The target is the UPF0235 protein C15orf40 homolog from Endopterygota.

Target sequence: MYITNTYMRRFFQISSSVMSKSKSKKAAAPTTQSPAPNNDPIQADKNGNICIRILAKPGAKNNGITDISTEGVGVQIAAPPSEGEANAELVKYLSKVLQLRKSDVSLGKGSRSRNKIVMVSKGVTTMEAIKELIQKEIES

Starting binder sequence: ESERERRERYMRWFPYFQQEIPGGEDTIEIPISNLTREEKEAHMYLMWNGYLMRMRVNRDENGNVESIELERYRPQ

Here is the predicted structure of the unmutated complex.
């Protein structure tokens, strides 16, 4: 398996002194990076429903996924900033992205202003399928 | 292939995320046209498993994805 030119070019724009310390001569386990705790914006609850933390951005021209971060999945919404209209459009858009019926997708408890929790009914999809469909939406 | 082996394979694609970078820059922008399928899978793995703070999507004037910005998570 090869590291591609894309990452190597970006990496080599940084001082070579950093790279020379990366050589496999150390042979030590790679303990230089730990993942962020509790960072997944998509989590199953104890009942098997899947909750997606959403950072809603109403007032856009088009619906779209704008970013993924430890705080949530950023979604621009083609609806006015009115709470009800933005909520309805968000649920509609995510239903299309996830290839689910609107009845399978709802706003969960704890949704406030632009920090929404979108609930997906248990048994209709998987967390891995949701992640793949989000990736496809970003790449389309 | 085991889950540990898959993780190690994907982590090899991003040595930048394993090391200190002089100058403090934690964000890198990558043109989408320069990514292979495996690279796209790898950066999504890093995002979903907590090695990135953010992945932002930059689009051209026609709405097509032009690049992604990746911000590395740095534990305290």
């Amino acid at each position: 398996m090869y590291i591609t030119n894309t990452y190597m070019r970006r990496f080599f724009q940084i001082s070579s002194s950093v790279m020379s310390k990366s050589k496999s001569k150390k042979a030590a386990a790679p303990t230089t990076q730990s993942p962020a705790p509790n960072n997944d914006p998509i989590q199953a609850d104890k009942n098997g429903n899947i909750c997606i933390r959403i950072l809603a951005k109403p007032g856009a021209k088009n619906n779209g996924i704008t970013d993924i971060s430890t705080e949530g999945v950023g979604v621009q919404i083609a609806a006015p900033p009115s709470e009800g209209e933005a909520n309805a459009e968000l649920v509609k858009y995510l239903s299309k992205v996830l290839q689910l019926r609107k009845s399978d997708v709802s706003l969960g408890k704890g949704s406030r202003s632009r920090n929404k929790i979108v609930m997906v009914s248990k048994g209709v999809t998987t967390m891995e399928a949701i992640k793949e469909l989000i990736q496809k939406e970003i790449e389309s | 292939e085991s889950e540990r082996e898959r993780r190690e394979r994907y982590m090899r694609w991003f040595p930048y995320f394993q090391q200190e970078i002089p100058g403090g820059e934690d964000t890198i922008e990558i043109p989408i046209s320069n990514l292979t399928r495996e690279e796209k899978e790898a950066h999504m793995y890093l995002m979903w498993n907590g090695y990135l703070m953010r992945m932002r999507v930059n689009r051209d004037e026609n709405g097509n994805v032009e690049s992604i910005e990746l911000e590395r998570y740095r534990p305290q």

All structures and outcomes here are computational predictions, not measurements.

Q: Does N34D+E41A in the binder weaken its interaction with the target?

A: No, the predicted interaction is essentially unaffected. Binder loop position 34 only grazes target Thr6, and position 41 in helix 2 only grazes target Gln135, before and after. The starting design stays.

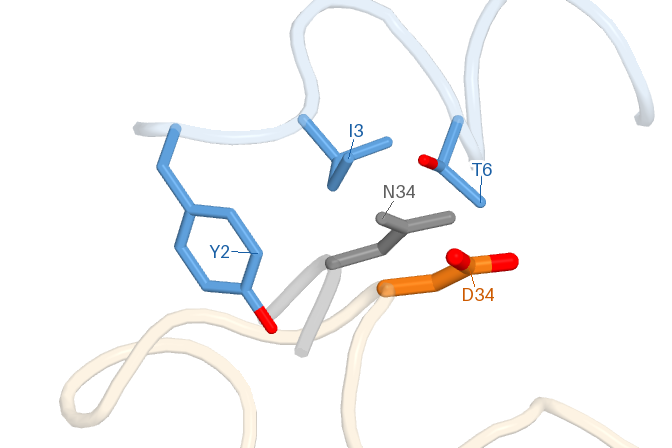
N34D near target Ile3 and Thr6, with the old side chain gray, the new one orange and target residues blue. These views use one predicted model apiece and draw its polar contacts as dashes; only those that persist from model to model count as bonds in the text.

Q: Suppose W48E+Y51F were present. Would this become a poorer binder?

A: Yes, a far poorer one is predicted, with no reliable pose. Binder Trp48 in helix 2 normally nestles among target Pro41, Ile42, Ile68, Lys131 and Ile134, a largely nonpolar site that probably suits glutamate badly. Binder Tyr51, against target Ser34 and Pro35, also loses its hydroxyl, which may contribute.

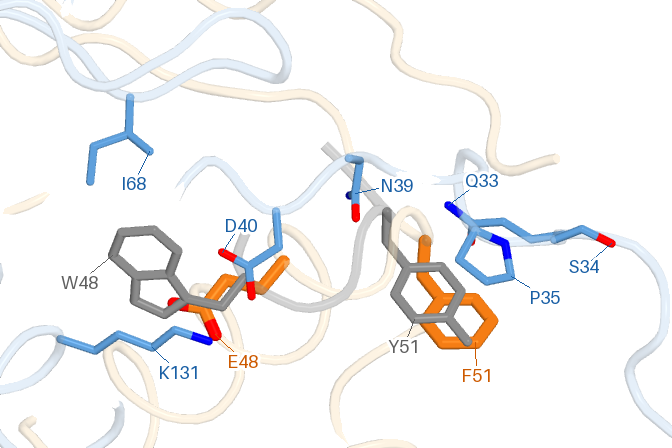
W48E+Y51F on the earlier pose, near target Ser34, Pro35, Ile68 and Lys131.

Q: Is the Q19K+W48E variant worse at binding than the best design so far?

A: Yes, it is predicted to be far worse and cannot be placed confidently. Binder Gln19, in a loop, has no steady contact to lose, so the likelier cause is trading the large Trp48 ring for a negative charge.

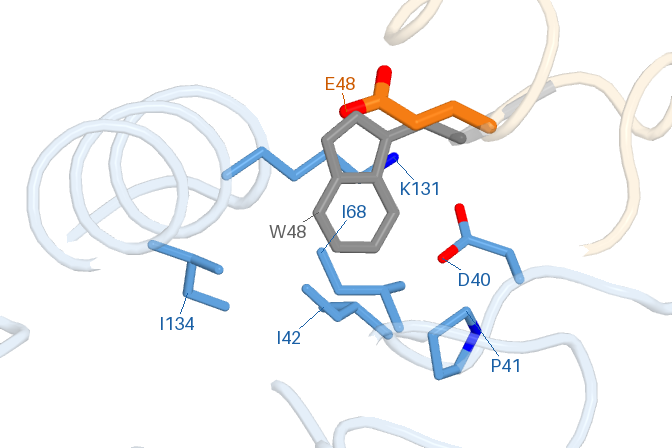
W48E on the earlier pose, among target Pro41, Ile42, Ile68 and Ile134.

Q: Does W48R+M55F weaken the interaction?

A: Yes, the predicted interaction weakens greatly, leaving the pose uncertain. A positive charge seems no better a replacement for binder Trp48. However, binder Met55 in strand 2 ordinarily pairs its backbone with target Ile68 and rests against it, and a rigid phenylalanine could disturb that fit.

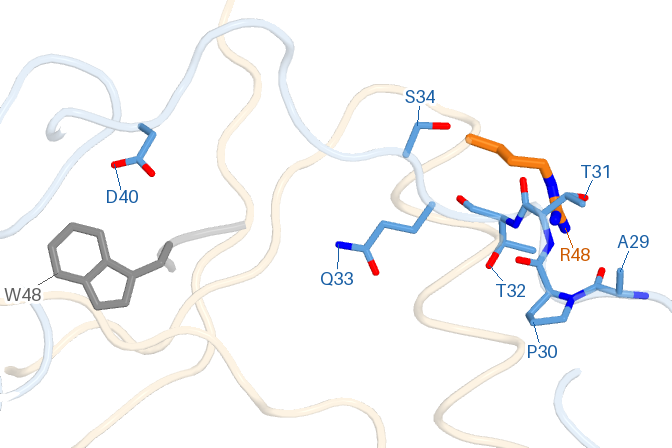
W48R on the earlier pose, with target Gln33, Ser34 and Asp40.

Q: Suppose P15W+Q19L were present. Would binding suffer?

A: Yes, predicted binding is far poorer, and no dependable pose emerges. Neither binder Pro15 in helix 1 nor Gln19 steadily touches the target beforehand, so contacts do not explain this.

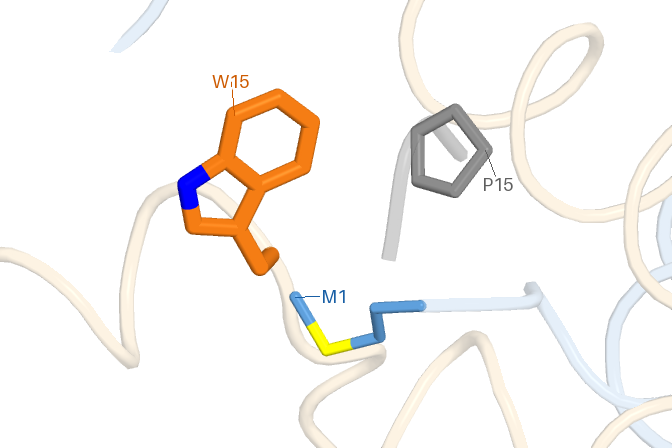
P15W on the earlier pose, with target Met1.

Q: Is the F14R+Y51L variant worse at binding than the best design so far?

A: Yes, it is predicted to be far worse, with its placement unresolved. Binder Phe14 in helix 1 has no steady target partner, while binder Tyr51 lies against target Ser34 and Pro35. Losing that ring contact or unsettling the helix could be responsible.

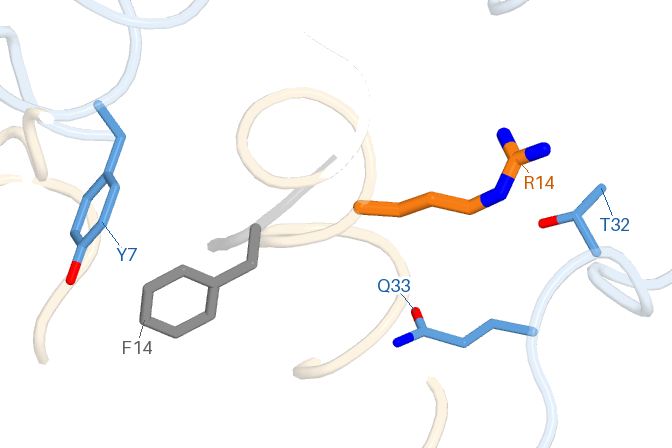
F14R on the earlier pose, with target Tyr7, Thr32 and Gln33.

Q: Does K40Y+M53K weaken the interaction?

A: No, the predicted interaction tightens, and this becomes the best design so far. In binder helix 2, Lys40 touches only target Glu139, whereas Tyr40 also covers target Gln135 and Ile138 and hydrogen-bonds to the Gln135 backbone. Binder position 53 stays peripheral, so the broad ring and its hydroxyl probably matter more. The pose also shifts, adding a salt bridge from binder Arg37 to target Glu139.

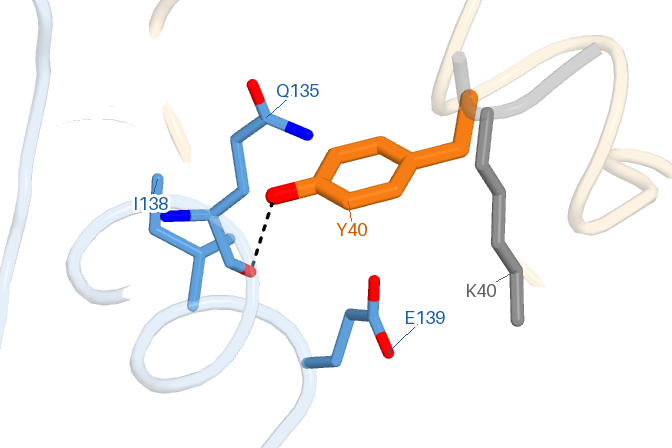
K40Y beside target Gln135, Ile138 and Glu139.

Q: Suppose P22F+Y51W were added. Would this become a poorer binder?

A: Yes, a poorer one is predicted. Binder Trp51 reaches target Gln33 and Ser34 as well as Pro35, but binder loop position 22 loses target Val18. The pose moves, parting binder Trp13 and Ile30 from target Tyr7, and such losses may outweigh the gains.

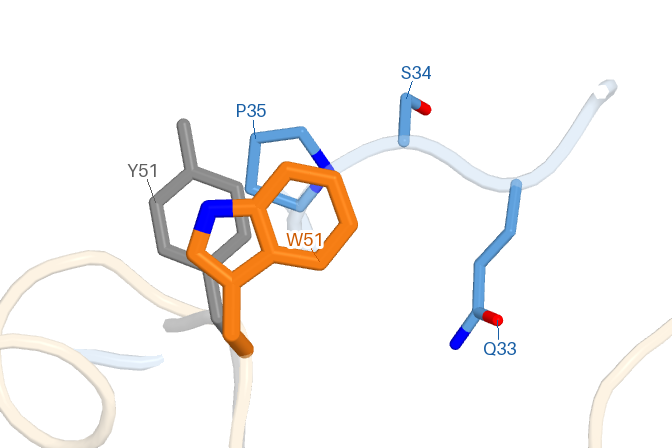
Y51W near target Gln33, Ser34 and Pro35, with the old binder on the new pose.

Q: Is the W13Y+N34E variant worse at binding than the best design so far?

A: No, it is predicted to be better, and both substitutions carry forward. Binder Tyr13 in helix 1 keeps the tryptophan's contacts with target Ile3 and Tyr7. Binder Glu34 gains a salt bridge and a backbone hydrogen bond with target Arg10, the likelier benefit. Aspartate forms neither in the first step, perhaps because it is shorter or the pose differs.

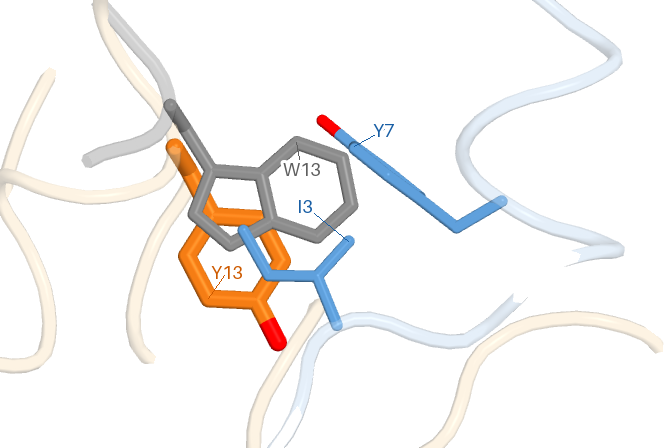
W13Y beside target Ile3 and Tyr7.

Q: Does I28G+W48E weaken the interaction?

A: Yes, the predicted interaction weakens greatly, with no trustworthy pose. Glutamate again replaces binder Trp48, whose site now includes target Val73. Glycine also removes the side chain that binder Ile28, in strand 1, sets against target Arg10 and Phe11. Both losses may count.

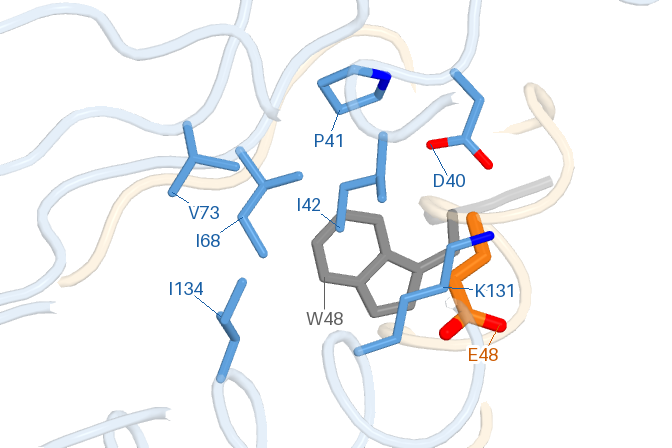
W48E on the earlier pose, among target Ile42, Ile68, Val73 and Ile134.

Q: Suppose Y13G+P15I were present. Would binding suffer?

A: Yes, predicted binding is poorer. Without its ring, binder position 13 loses target Ile3 and Tyr7, and in the shifted pose binder Tyr40 loses target Gln135. New contacts, including binder Ile15 against target Gln33, apparently do not compensate.

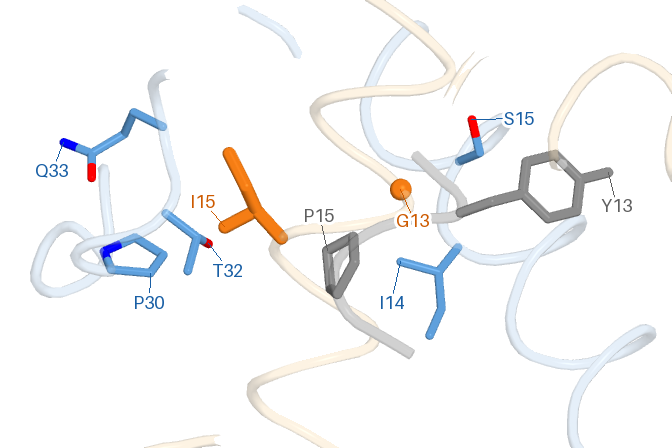
Y13G+P15I near target Ile14, Ser15 and Gln33, with the old binder on the new pose.

Q: Is the E39I+M47V variant worse at binding than the best design so far?

A: No, it is predicted to be about equivalent, and is not kept. In binder helix 2, position 39 gives up target Tyr7, and position 47 retains target Ile68 but loses Ser69. As the pose shifts, binder Met44 also reaches Ile68, possibly offsetting the losses.

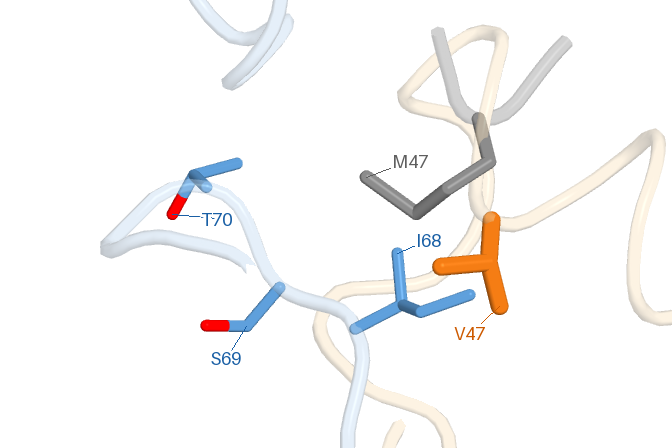
M47V beside target Ile68, Ser69 and Thr70.

Q: Does F14L+E41S weaken the interaction?

A: No, the predicted interaction is essentially unaffected, and neither substitution carries forward. Binder position 14 remains at the fringe. Binder Ser41 gains a hydrogen bond to target Gln135, which may do little more than replace bonds to water.

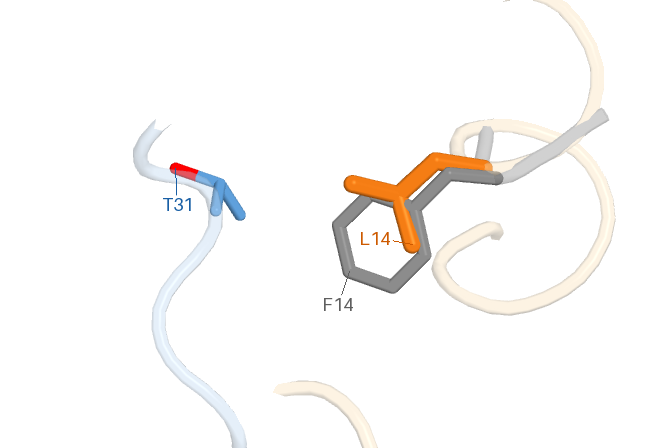
F14L near target Thr31, with the old binder on the new pose.

Q: Suppose H43I+W48R were present. Would this become a poorer binder?

A: Yes, a far poorer one is predicted, in an altered pose. Binder Arg48 forms a salt bridge with target Asp40, but abandons the nonpolar site and sits near the like charge of target Lys131. Binder Ile43 in helix 2 also loses the histidine's hydrogen bond and packing with target Tyr7.

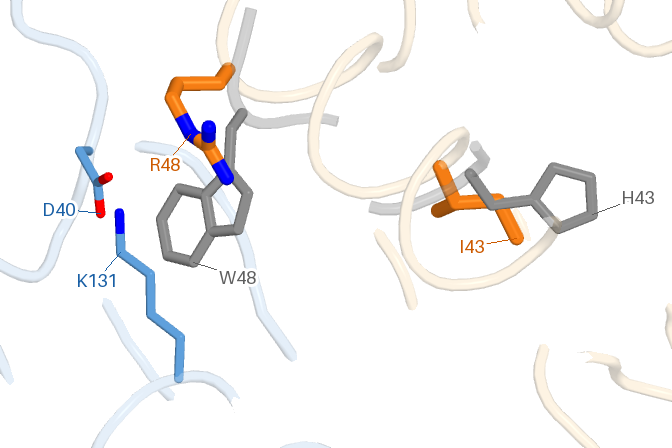
H43I+W48R with target Asp40 and Lys131, the old binder laid on the new pose.

Q: Is the F17D+E38A variant worse at binding than the best design so far?

A: Yes, it is predicted to be far worse. Binder position 17 in helix 1 loses target Phe11, and binder position 38 in helix 2 loses target Met1. A small charged group probably cannot replace ring-to-ring packing. The pose also moves, separating binder Tyr16 from target Ile3 and Tyr7.

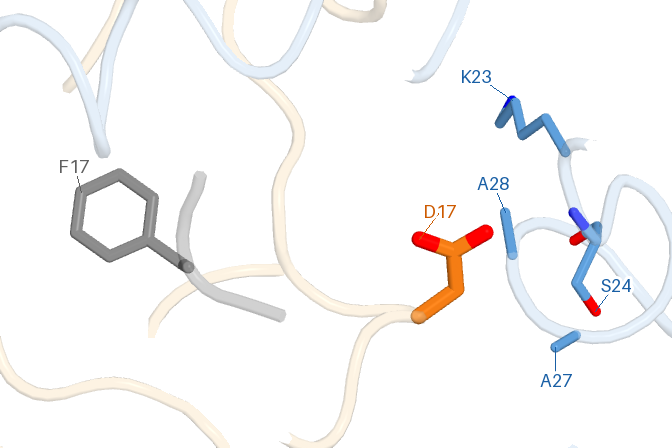
F17D near target Lys23, Ser24 and Ala27, with the old binder on the new pose.

Q: Does F14Y+V57S weaken the interaction?

A: Yes, the predicted interaction weakens greatly. Binder Ser57 in strand 2 keeps the backbone pairing with target Thr66 and hydrogen-bonds to the backbone of target Ile138, but loses valine's packing against both. Binder Tyr40 also lets go of target Gln135. Since binder position 14 stays marginal, the missing valine is the likelier cause.

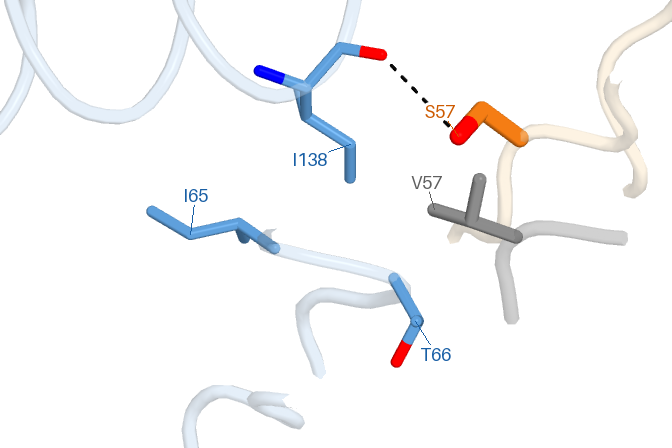
V57S beside target Ile65, Thr66 and Ile138.

Q: Suppose Q18A+E34Y were present. Would binding suffer?

A: Yes, predicted binding is poorer, and the pose shifts. Binder Ala18 in helix 1 loses glutamine's hydrogen bond to target Thr32, while uncharged binder Tyr34 loses the salt bridge and backbone bond with target Arg10. This step cannot separate the two effects.

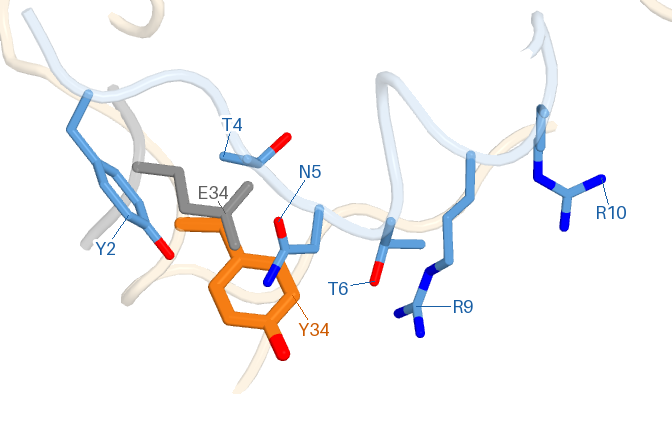
E34Y near target Thr6, Arg9 and Arg10.

Q: Is the I28V+E39K variant worse at binding than the best design so far?

A: Yes, it is predicted to be worse. In a shifted pose, the shorter binder Val28 loses target Arg10 and Phe11, and binder Lys39 loses target Tyr7. The E39I+M47V variant tolerates that second loss, which points toward the valine or the charge reversal.

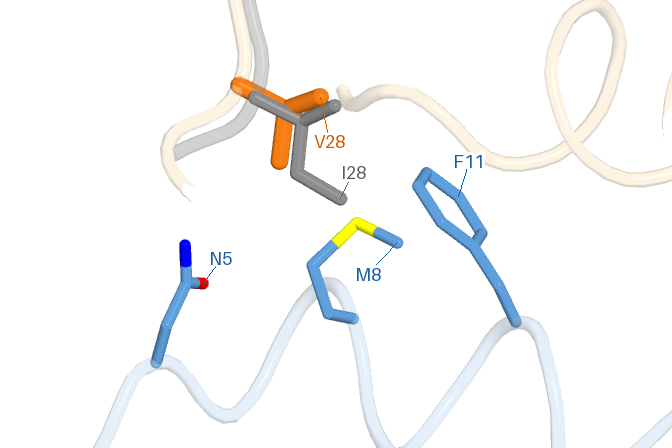
I28V near target Met8 and Phe11, with the old binder on the new pose.

The best design overall carries W13Y+N34E+K40Y+M53K and is predicted to bind far better than the start, with a confidently modelled interface.

Final sequence: ESERERRERYMRYFPYFQQEIPGGEDTIEIPISELTREEYEAHMYLMWNGYLKRMRVNRDENGNVESIELERYRPQ

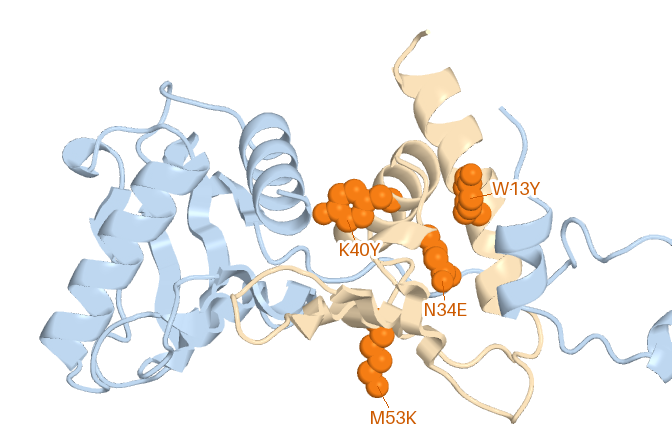
The final complex, with the target pale blue, the binder pale orange and the substituted side chains as orange spheres.

The predictions favor a binder with tryptophan at 48 for the nonpolar site around target Ile42, Ile68 and Ile134. Alongside it, binder Met55 and Val57 supply backbone pairing and nonpolar packing at target Ile68 and Thr66, and binder Tyr40 covers the target helix at Gln135, Ile138 and Glu139.

For the target's N-terminal region, they favor aromatic rings at binder positions 13, 16 and 17, isoleucine at 28, histidine at 43, and glutamate at 34 opposite target Arg10. They disfavor either charge at binder position 48, serine at 57, aspartate at 17, glycine at 13 and smaller side chains at 28. Because every step changes two residues, each of these preferences remains an inference.